# Mutating a nanobody against bacterial ribosomal protein bS6

The site on the small ribosomal subunit protein bS6 posed a mixed chemical problem. Its strands and a neighbouring loop carried aliphatic and aromatic side chains among arginines and a glutamate, so a binder had to cover greasy surface while accommodating charges of both signs.

Target sequence: MLTEYEMVTLFHPRLDEEGVEQVSQWLQDRIASLGGEDITVIPWGRRKLAYPIQKQLEATYIQIDFKLDGSRVAELTRAMRIHEDIMRQLVVRKQDL

Starting nanobody: QVQLQESGGGLVQAGGSLRLSCAASGNIRFLFPTGWYRQAPGKEREFVAGIFSIDTDYADSVKGRFTISRDNAKNTVYLQMNSLKPEDTAVYYCAADIYKGLGFYWGQGTQVTVSS

Folding the sequences together gives this model.
């Protein structure tokens, strides 16, 4: 059973446009490999942070919408947490918004 | 418009505790980075604690004494302050990046005074 998710990721500001695209594609591929469907990327651009994260005062925000089995979300977030260019992520069920 | 309101400040003796609350108007969700800052007289505003998703971050000066948390049902972010010291005296502000908003917002501030 697939649940609809909205994920917002914060990429490290050292990434240039090409780097952002490469990490975004990596995320899409990872979601797909876990059985994810209906994957849509919505870039928000570089934004100031309300508090410093990894000593950075800004980050590149990327929203990714997708459908995924809820039991696989932890696998996705675990992979993201070890990626050196992904500072933080938030995954929310669309029904909870 | 979006309004953030801090509460819970007051006068407390050193070693005491206070809990600050940050509430938002209009059913705004505290899903994006939300932080506590403080500003003592004659000093610049400094970061205290932040929360985003399940991650928390703290200034070195408050680690082990302060805890930031969020209650999504009450749409409120808290700062639990224990083992308070006179140097913690300041006006405390919350700042929140509102989910899908145009940036982040500041509250009006709440005074915390720690007497020796």
């Amino acid at each position: 059973m697939l649940t609809e998710y909205e994920m917002v990721t914060l990429f490290h500001p050292r990434l240039d446009e090409e780097g952002v695209e490469q990490v975004s594609q990596w995320l899409q591929d990872r979601i797909a490999s876990l059985g994810g469907e209906d994957i849509t990327v919505i870039p928000w651009g570089r934004r100031k942070l309300a508090y410093p994260i990894q000593k950075q005062l800004e980050a590149t925000y990327i929203q990714i919408d997708f459908k995924l089995d809820g039991s696989r979300v932890a696998e996705l977030t675990r992979a993201m947490r070890i990626h050196e260019d992904i500072m933080r992520q938030l995954v929310v069920r669309k029904q909870d918004l | 418009q979006v309004q953030l309101q801090e509460s819970g400040g007051g006068l407390v003796q050193a070693g005491g505790s206070l809990r600050l609350s940050c509430a938002a108007s209009g059913n705004i969700r505290f899903l994006f980075p939300t932080g506590w800052y403080r500003q003592a007289p004659g000093k610049e505003r400094e970061f205290v604690a932040g929360i985003f998703s399940i991650d928390t971050d703290y200034a070195d000066s408050v680690k082990g004494r302060f805890t930031i948390s969020r209650d999504n049902a009450k749409n409120t972010v808290y700062l639990q302050m224990n083992s308070l010291k006179p140097e913690d005296t300041a006006v405390y502000y919350c700042a929140a990046d509102i989910y899908k908003g145009l940036g982040f917002y500041w509250g009006q501030g709440t005074q915390v005074t720690v007497s020796s």

All structures and outcomes here were computed predictions, not laboratory measurements. Numbering runs sequentially along each chain rather than by an antibody scheme.

In the starting model, the binder's framework residues Y37 and F47 lay against the target loop at A50, Y51 and P52. CDR1 covered hydrophobic strand residues, CDR2 reached target R81 and R88, and CDR3 met target E6 and R47. Each variant was made from the best design so far, called the current lead.

## T34S and K100Y

Binder T34 in CDR1 grazed target Y51, while K100 in CDR3 formed a salt bridge with target E6 and lay against W44. In this variant, predicted recognition of the target was poorer, and the starting design stayed. No reliable pose emerged. Losing the lysine's charge was a plausible cause, but the mutations were not separated.

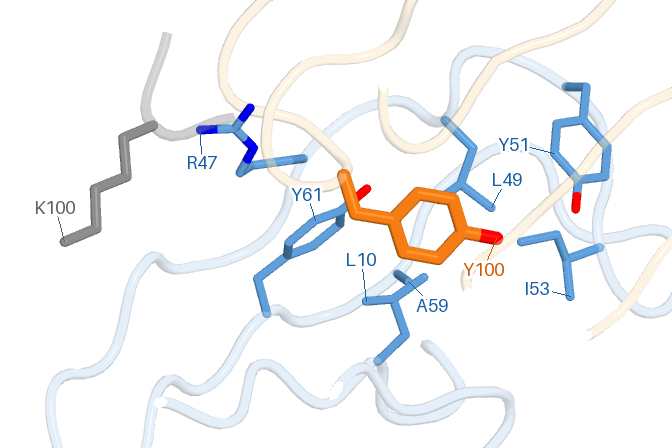
K100Y laid onto the earlier pose, with the old side chain gray, the new one orange, and target L10, R47, L49, Y51, I53, A59 and Y61 blue. Throughout, dashed lines are the polar contacts of just the one model drawn; the text goes by what most predictions agree on, which may be fewer bonds.

## I54T and G101S

Binder I54 in CDR2 rested on target R81, and the backbone of G101 in CDR3 hydrogen-bonded to target R47. The pair was predicted to be affinity-neutral and was not kept. T54 made only light contact and binder S53 slipped off target L90, suggesting that this packing mattered little. S101 preserved the backbone bond.

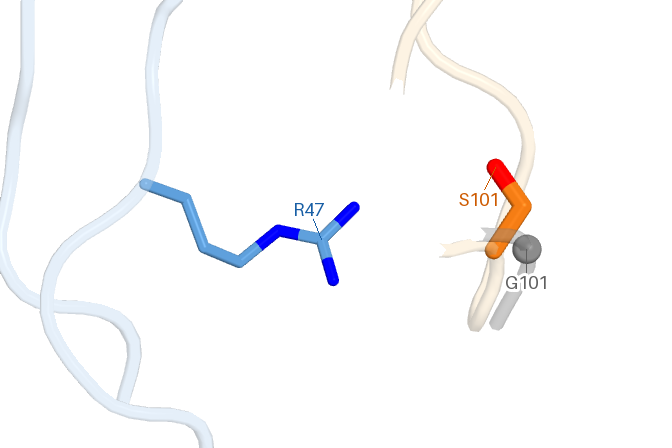
G101S beside target R47.

## S53T

Binder S53 in CDR2 sat against target L90. With S53T, the nanobody was predicted to bind essentially no differently, so serine stayed. Threonine only brushed target Q89 and L90, its extra methyl apparently finding nothing useful to cover.

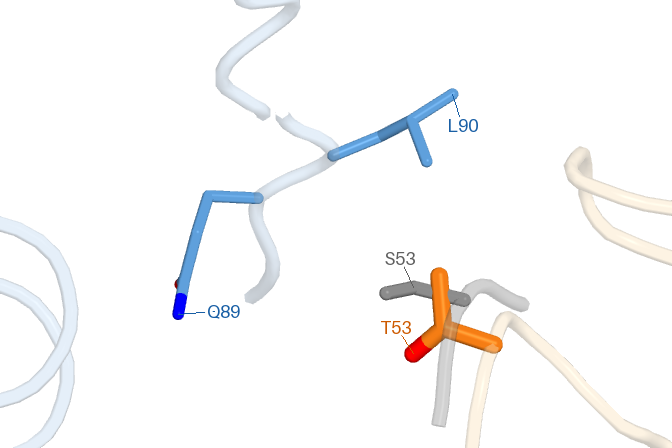
S53T with target Q89 and L90.

## L102E and F104N

In CDR3, binder L102 had no lasting target contact, while F104 lay across target K48, L49 and A50. This variant was expected to bind more tightly than the current lead, and replaced it.

E102 remained free of the target, and N104 packed against target A50. Binder Y99 gained contact with target L90, while D97 lost its hydrogen bond to target Y61. Polar residues may have better suited this edge beside a basic loop, though neither mutation could be credited alone.

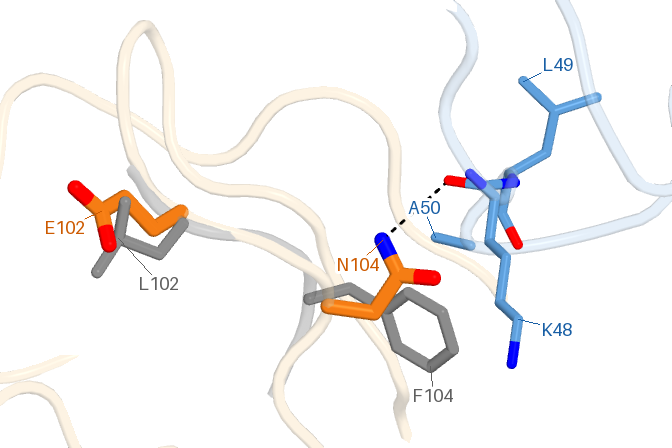
F104N and L102E with target K48, L49 and A50.

## F32W

Binder F32 in CDR1 covered target V8 and L90. The binder bearing F32W was predicted to hold the target less well than the current lead and was dropped. Tryptophan reached the same residues, but binder Y99 lost target L90, while D97 regained its bond to target Y61. The larger ring may have crowded neighbouring side chains over the sheet.

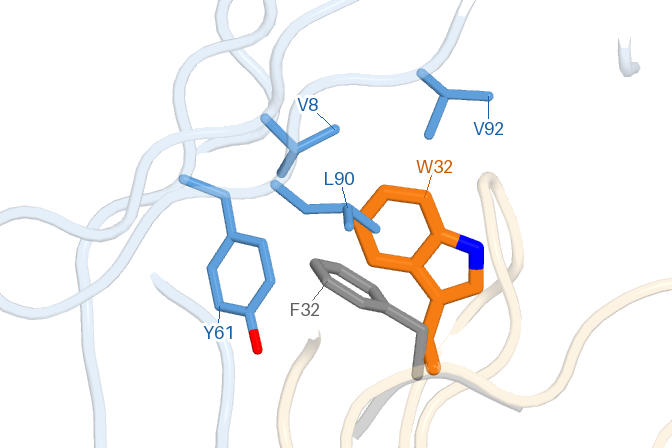
F32W with target V8, Y61, L90 and V92.

## D97R

Binder D97 in CDR3 formed a salt bridge with target R47. Modelled recognition was poorer in the D97R variant, so aspartate stayed. Arginine merely skimmed target K48, A50 and Y61, and binder F30 lost target L90. New hydrogen bonds, from binder R29 to the target D96 backbone and from the binder I51 backbone to target Y51, did not compensate. Replacing an attractive pair with like charges probably caused the decline.

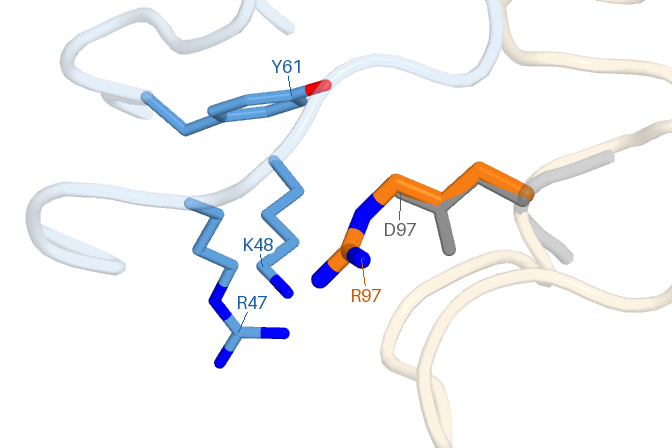
D97R with target R47, K48 and Y61.

## P33M

Binder P33 in CDR1 leaned on target Y51. P33M was predicted to enhance affinity and was carried forward. Methionine extended across target L49, A50 and Y51, and binder F30 gained packing against target L97. A longer, flexible hydrophobic side chain probably filled space along the loop that proline could not reach.

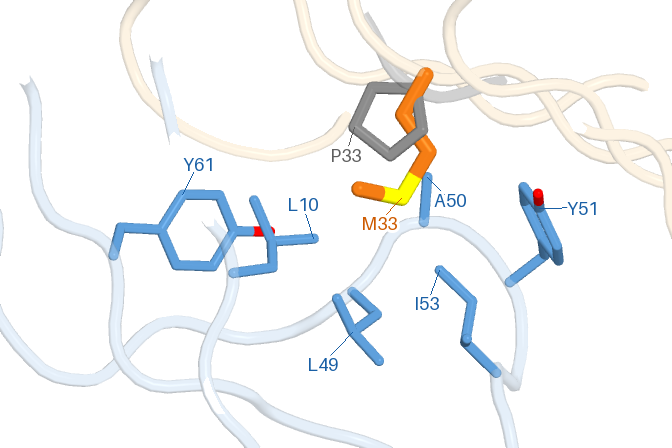
P33M with target L10, L49, A50, Y51, I53 and Y61.

## F52M and D55G

In CDR2, binder F52 covered target L10, R88, Q89 and L90, while D55 lay against target R88 in a salt bridge. Together the mutations worsened predicted binding and were discarded.

M52 retained target L10 and R88 and made a backbone hydrogen bond to Y51, but G55 scarcely reached the target, and binder F32 lost target W44. Either the missing ring or the missing carboxylate could have been responsible.

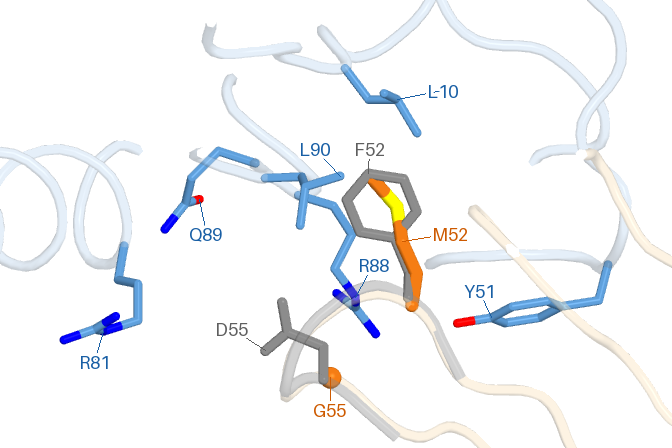
F52M and D55G with target L10, Y51, R81, R88, Q89 and L90.

## F32L and S53G

Binder F32 packed against target V8, W44, Y61 and L90, while S53 lightly touched target Q89 and L90. The variant was expected to bind more tightly than the current lead and took its place.

L32 only grazed the same patch, G53 brushed target L90, and binder Y99 lost its packing there. These contacts did not explain the gain. Relief of crowding would fit the earlier tryptophan result, but glycine might also have eased the CDR2 backbone.

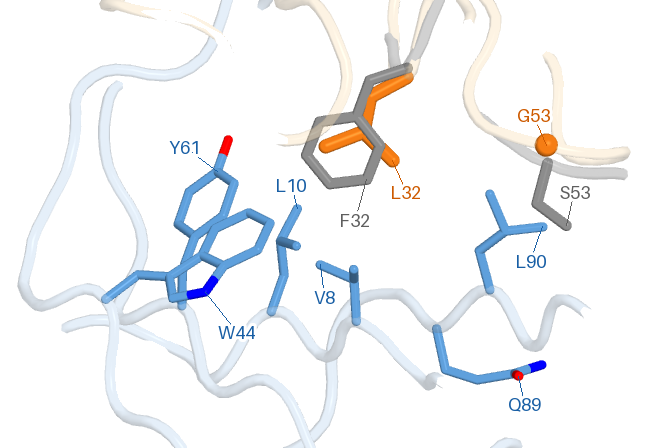
F32L and S53G with target V8, L10, W44, Y61, Q89 and L90.

## G101L

Binder G101 now made only glancing contact with target R47. The binder bearing G101L was predicted to stick about as well as the current lead, which was retained. L101 hydrogen-bonded to target R47 through its backbone, and the added side chain appeared to contribute little.

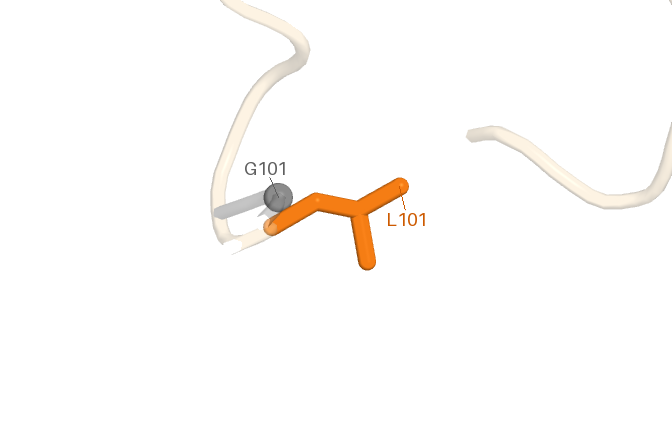
G101L, with no target residue close enough to draw.

## I51P

Binder I51 in CDR2 touched target Y51 only lightly. Predicted recognition was far poorer in the I51P variant, which was dropped. No dependable pose was obtained. Proline lacks an amide hydrogen and restricts the backbone, so it may have distorted the segment that presented binder F52.

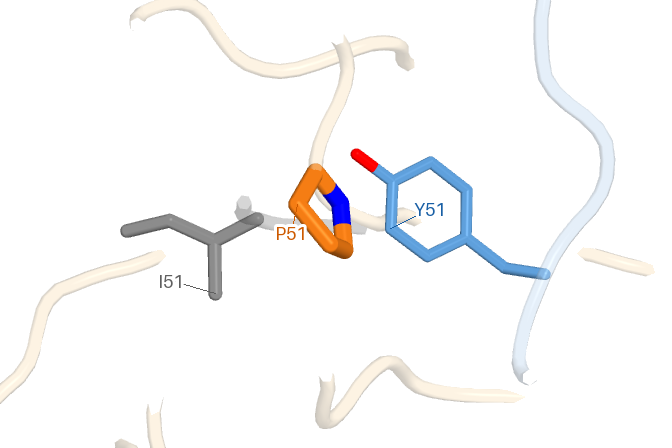
I51P laid onto the earlier pose, beside target Y51.

## Y99D

Binder Y99 in CDR3 hydrogen-bonded to target E6 and covered V8, W44 and L97. Y99D was computed to be affinity-reducing and was not adopted.

Aspartate only skimmed target W44, and binder K100 lost its salt bridge to target E6. Binder R29 paired with that glutamate instead, and L32 settled onto target V8 and W44. The likely costs were lost aromatic packing and a negative charge placed near another.

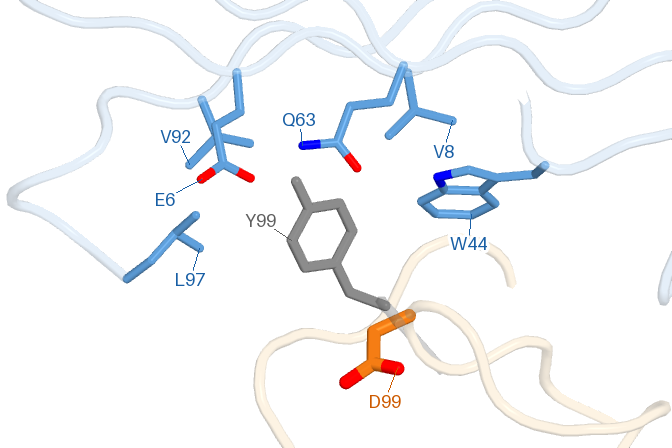
Y99D with target E6, V8, W44, Q63, V92 and L97.

## T34A and G101L

Binder T34 and G101 lay at the fringes of target Y51 and R47, respectively. The mutations made no appreciable difference to predicted binding and were left behind. Both contacts stayed faint, although binder L32 gained packing against target V8. Neither side chain seemed to bear much of the interface.

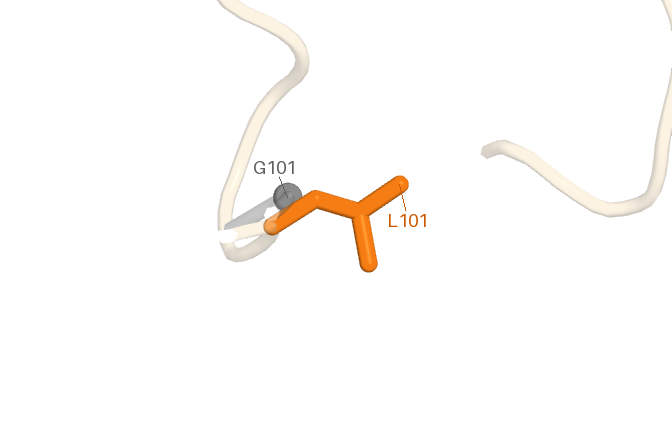
G101L in the variant with T34A, with no target residue near enough to show.

## L31I and G101L

Binder L31 in CDR1 had no persistent target contact, and G101 grazed target R47. This variant was expected to bind about as tightly as the current lead, which stayed. I31 remained disengaged, the L101 backbone bonded to target R47, and binder L32 met target V8. Exchanging similar side chains outside the contact surface probably changed little.

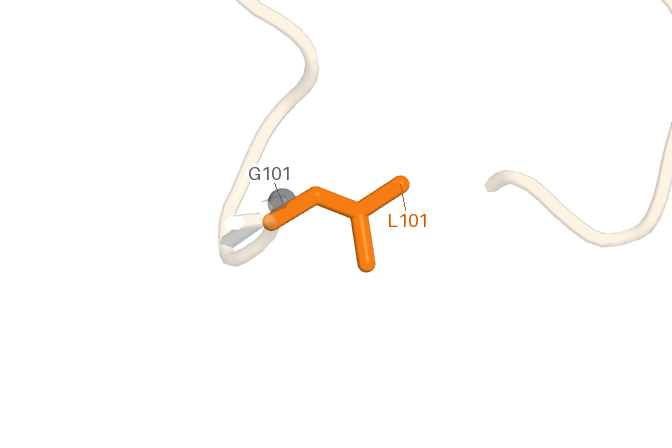
G101L in the variant with L31I, with no target residue in drawing range.

## R29L

Binder R29 in CDR1 brushed target L97. The binder bearing R29L was modelled as holding the target about as well as the current lead and was not kept. Leucine found no stable partner. Binder D55 lost its salt bridge to target R81, hinting that this particular pairing was dispensable.

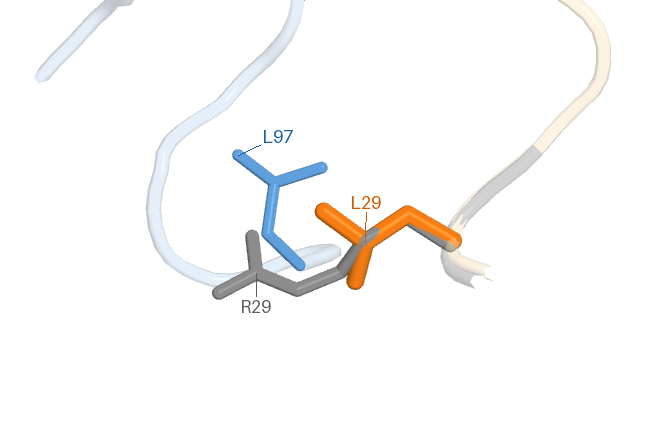
R29L with target L97.

## I54G and G101L

Binder I54 and G101 made marginal contacts with target R81 and R47, respectively. Predicted recognition was intact in this variant, and the current lead stood. G54 had no steady contact, while L101 again made the backbone bond. As with threonine earlier, the result suggested little need for isoleucine at position 54.

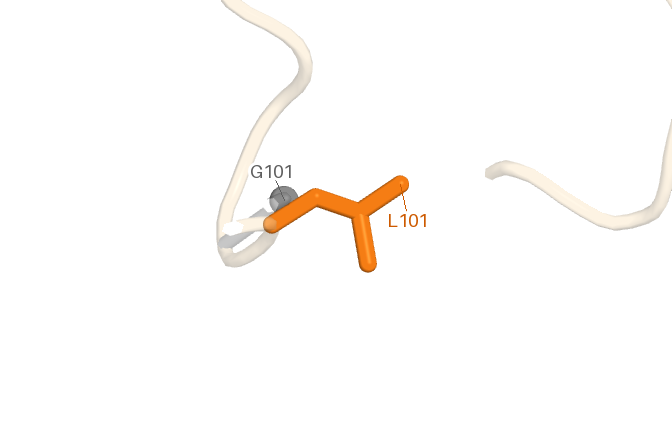
G101L in the variant with I54G, with no target residue close enough to appear.

## R29K and G103E

Binder R29 skimmed target L97, and G103 in CDR3 skimmed target R47. The pair was computed to be affinity-neutral and was not carried forward. K29 kept the light contact, and the binder G101 backbone bonded to target R47. E103 found no lasting partner, so merely adding an acid near that arginine seemed insufficient.

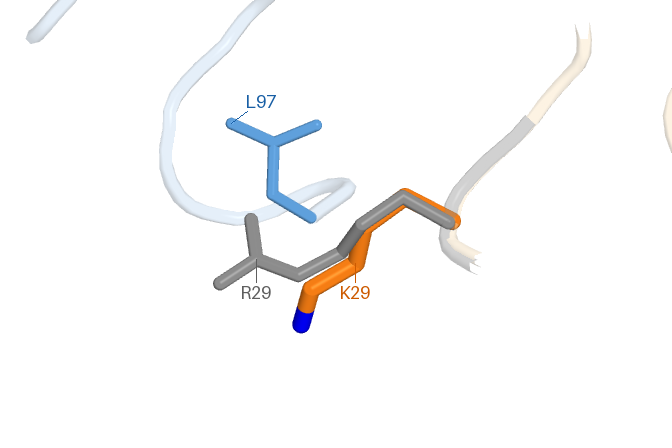
R29K with target L97.

## L32M and G35L

In CDR1, binder L32 lightly touched target V8, W44, Y61 and L90, while G35 just reached target Y51. The mutations made predicted binding far worse and were discarded.

M32 packed against target W44, and L35 against target A50 and Y51. However, binder F30 lost target L90, D97 lost its salt bridge to target R47, and N104 lost its hydrogen bond to the target K48 backbone. Bulk at position 35 may have displaced the target loop, though methionine's share was not isolated.

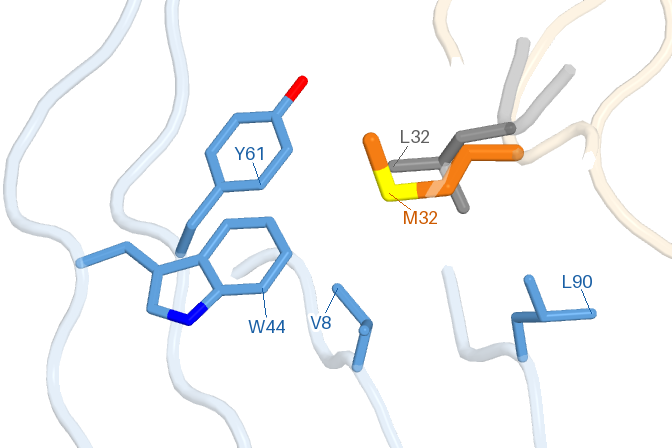
L32M with target V8, W44, Y61 and L90.

## T34A

Binder T34 had only slight contact with target Y51. With T34A alone, binding was expected to be about as tight as in the current lead, so threonine stayed. Alanine kept that faint contact and binder L32 gained target V8, again suggesting that the threonine hydroxyl was unnecessary.

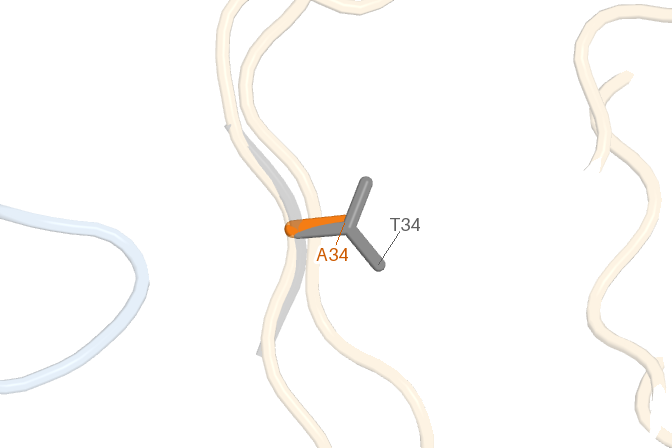
T34A, with no target residue near enough to draw.

## The design with F32L, P33M, S53G, L102E and F104N

The best design overall combined these five mutations. It was predicted to bind far better than the starting nanobody, with a confidently modelled interface.

Final sequence: QVQLQESGGGLVQAGGSLRLSCAASGNIRFLLMTGWYRQAPGKEREFVAGIFGIDTDYADSVKGRFTISRDNAKNTVYLQMNSLKPEDTAVYYCAADIYKGEGNYWGQGTQVTVSS

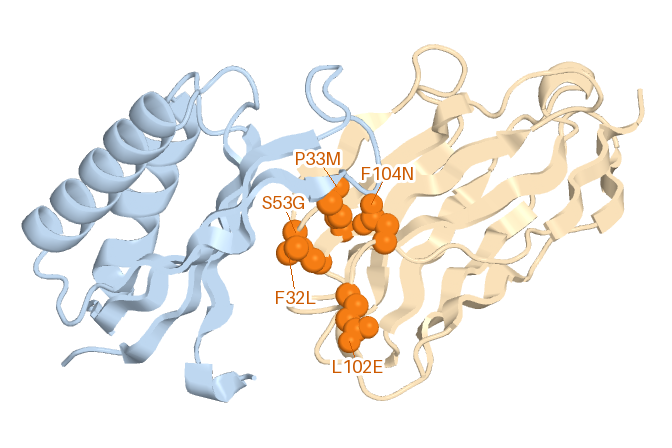
The whole final complex, with the target pale blue, the binder pale orange and side chains that differ from the start as orange spheres.

## What this target favored in a binder

The predictions favored hydrophobic cover of both loop and sheet. Binder M33, Y37 and F47 enclosed the target loop from L49 to P52, and methionine at 33 was the only gain traced to a single mutation. Aromatic F30, F52 and Y99 covered the sheet around target V8, L10, W44, L90 and V92.

Around this packing, the models favored complementary charges: acidic binder D97 against target R47, acidic D55 and D57 against target R88, and basic K100 with the Y99 hydroxyl against target E6. Binder N104 hydrogen-bonded to the target backbone at K48 and L49. Polar residues at binder 102 and 104, like smaller ones at 32 and 53, were supported only as pairs.

The predictions disfavored tryptophan at binder 32, arginine at 97, aspartate at 99 and especially proline at 51. Paired mutations that removed K100, or F52 with D55, also fared worse, and the pair that put leucine at 35 fared far worse. Substitutions at binder 29, 31, 54, 101 and 103 changed little, but light contact alone did not make a position safe to mutate.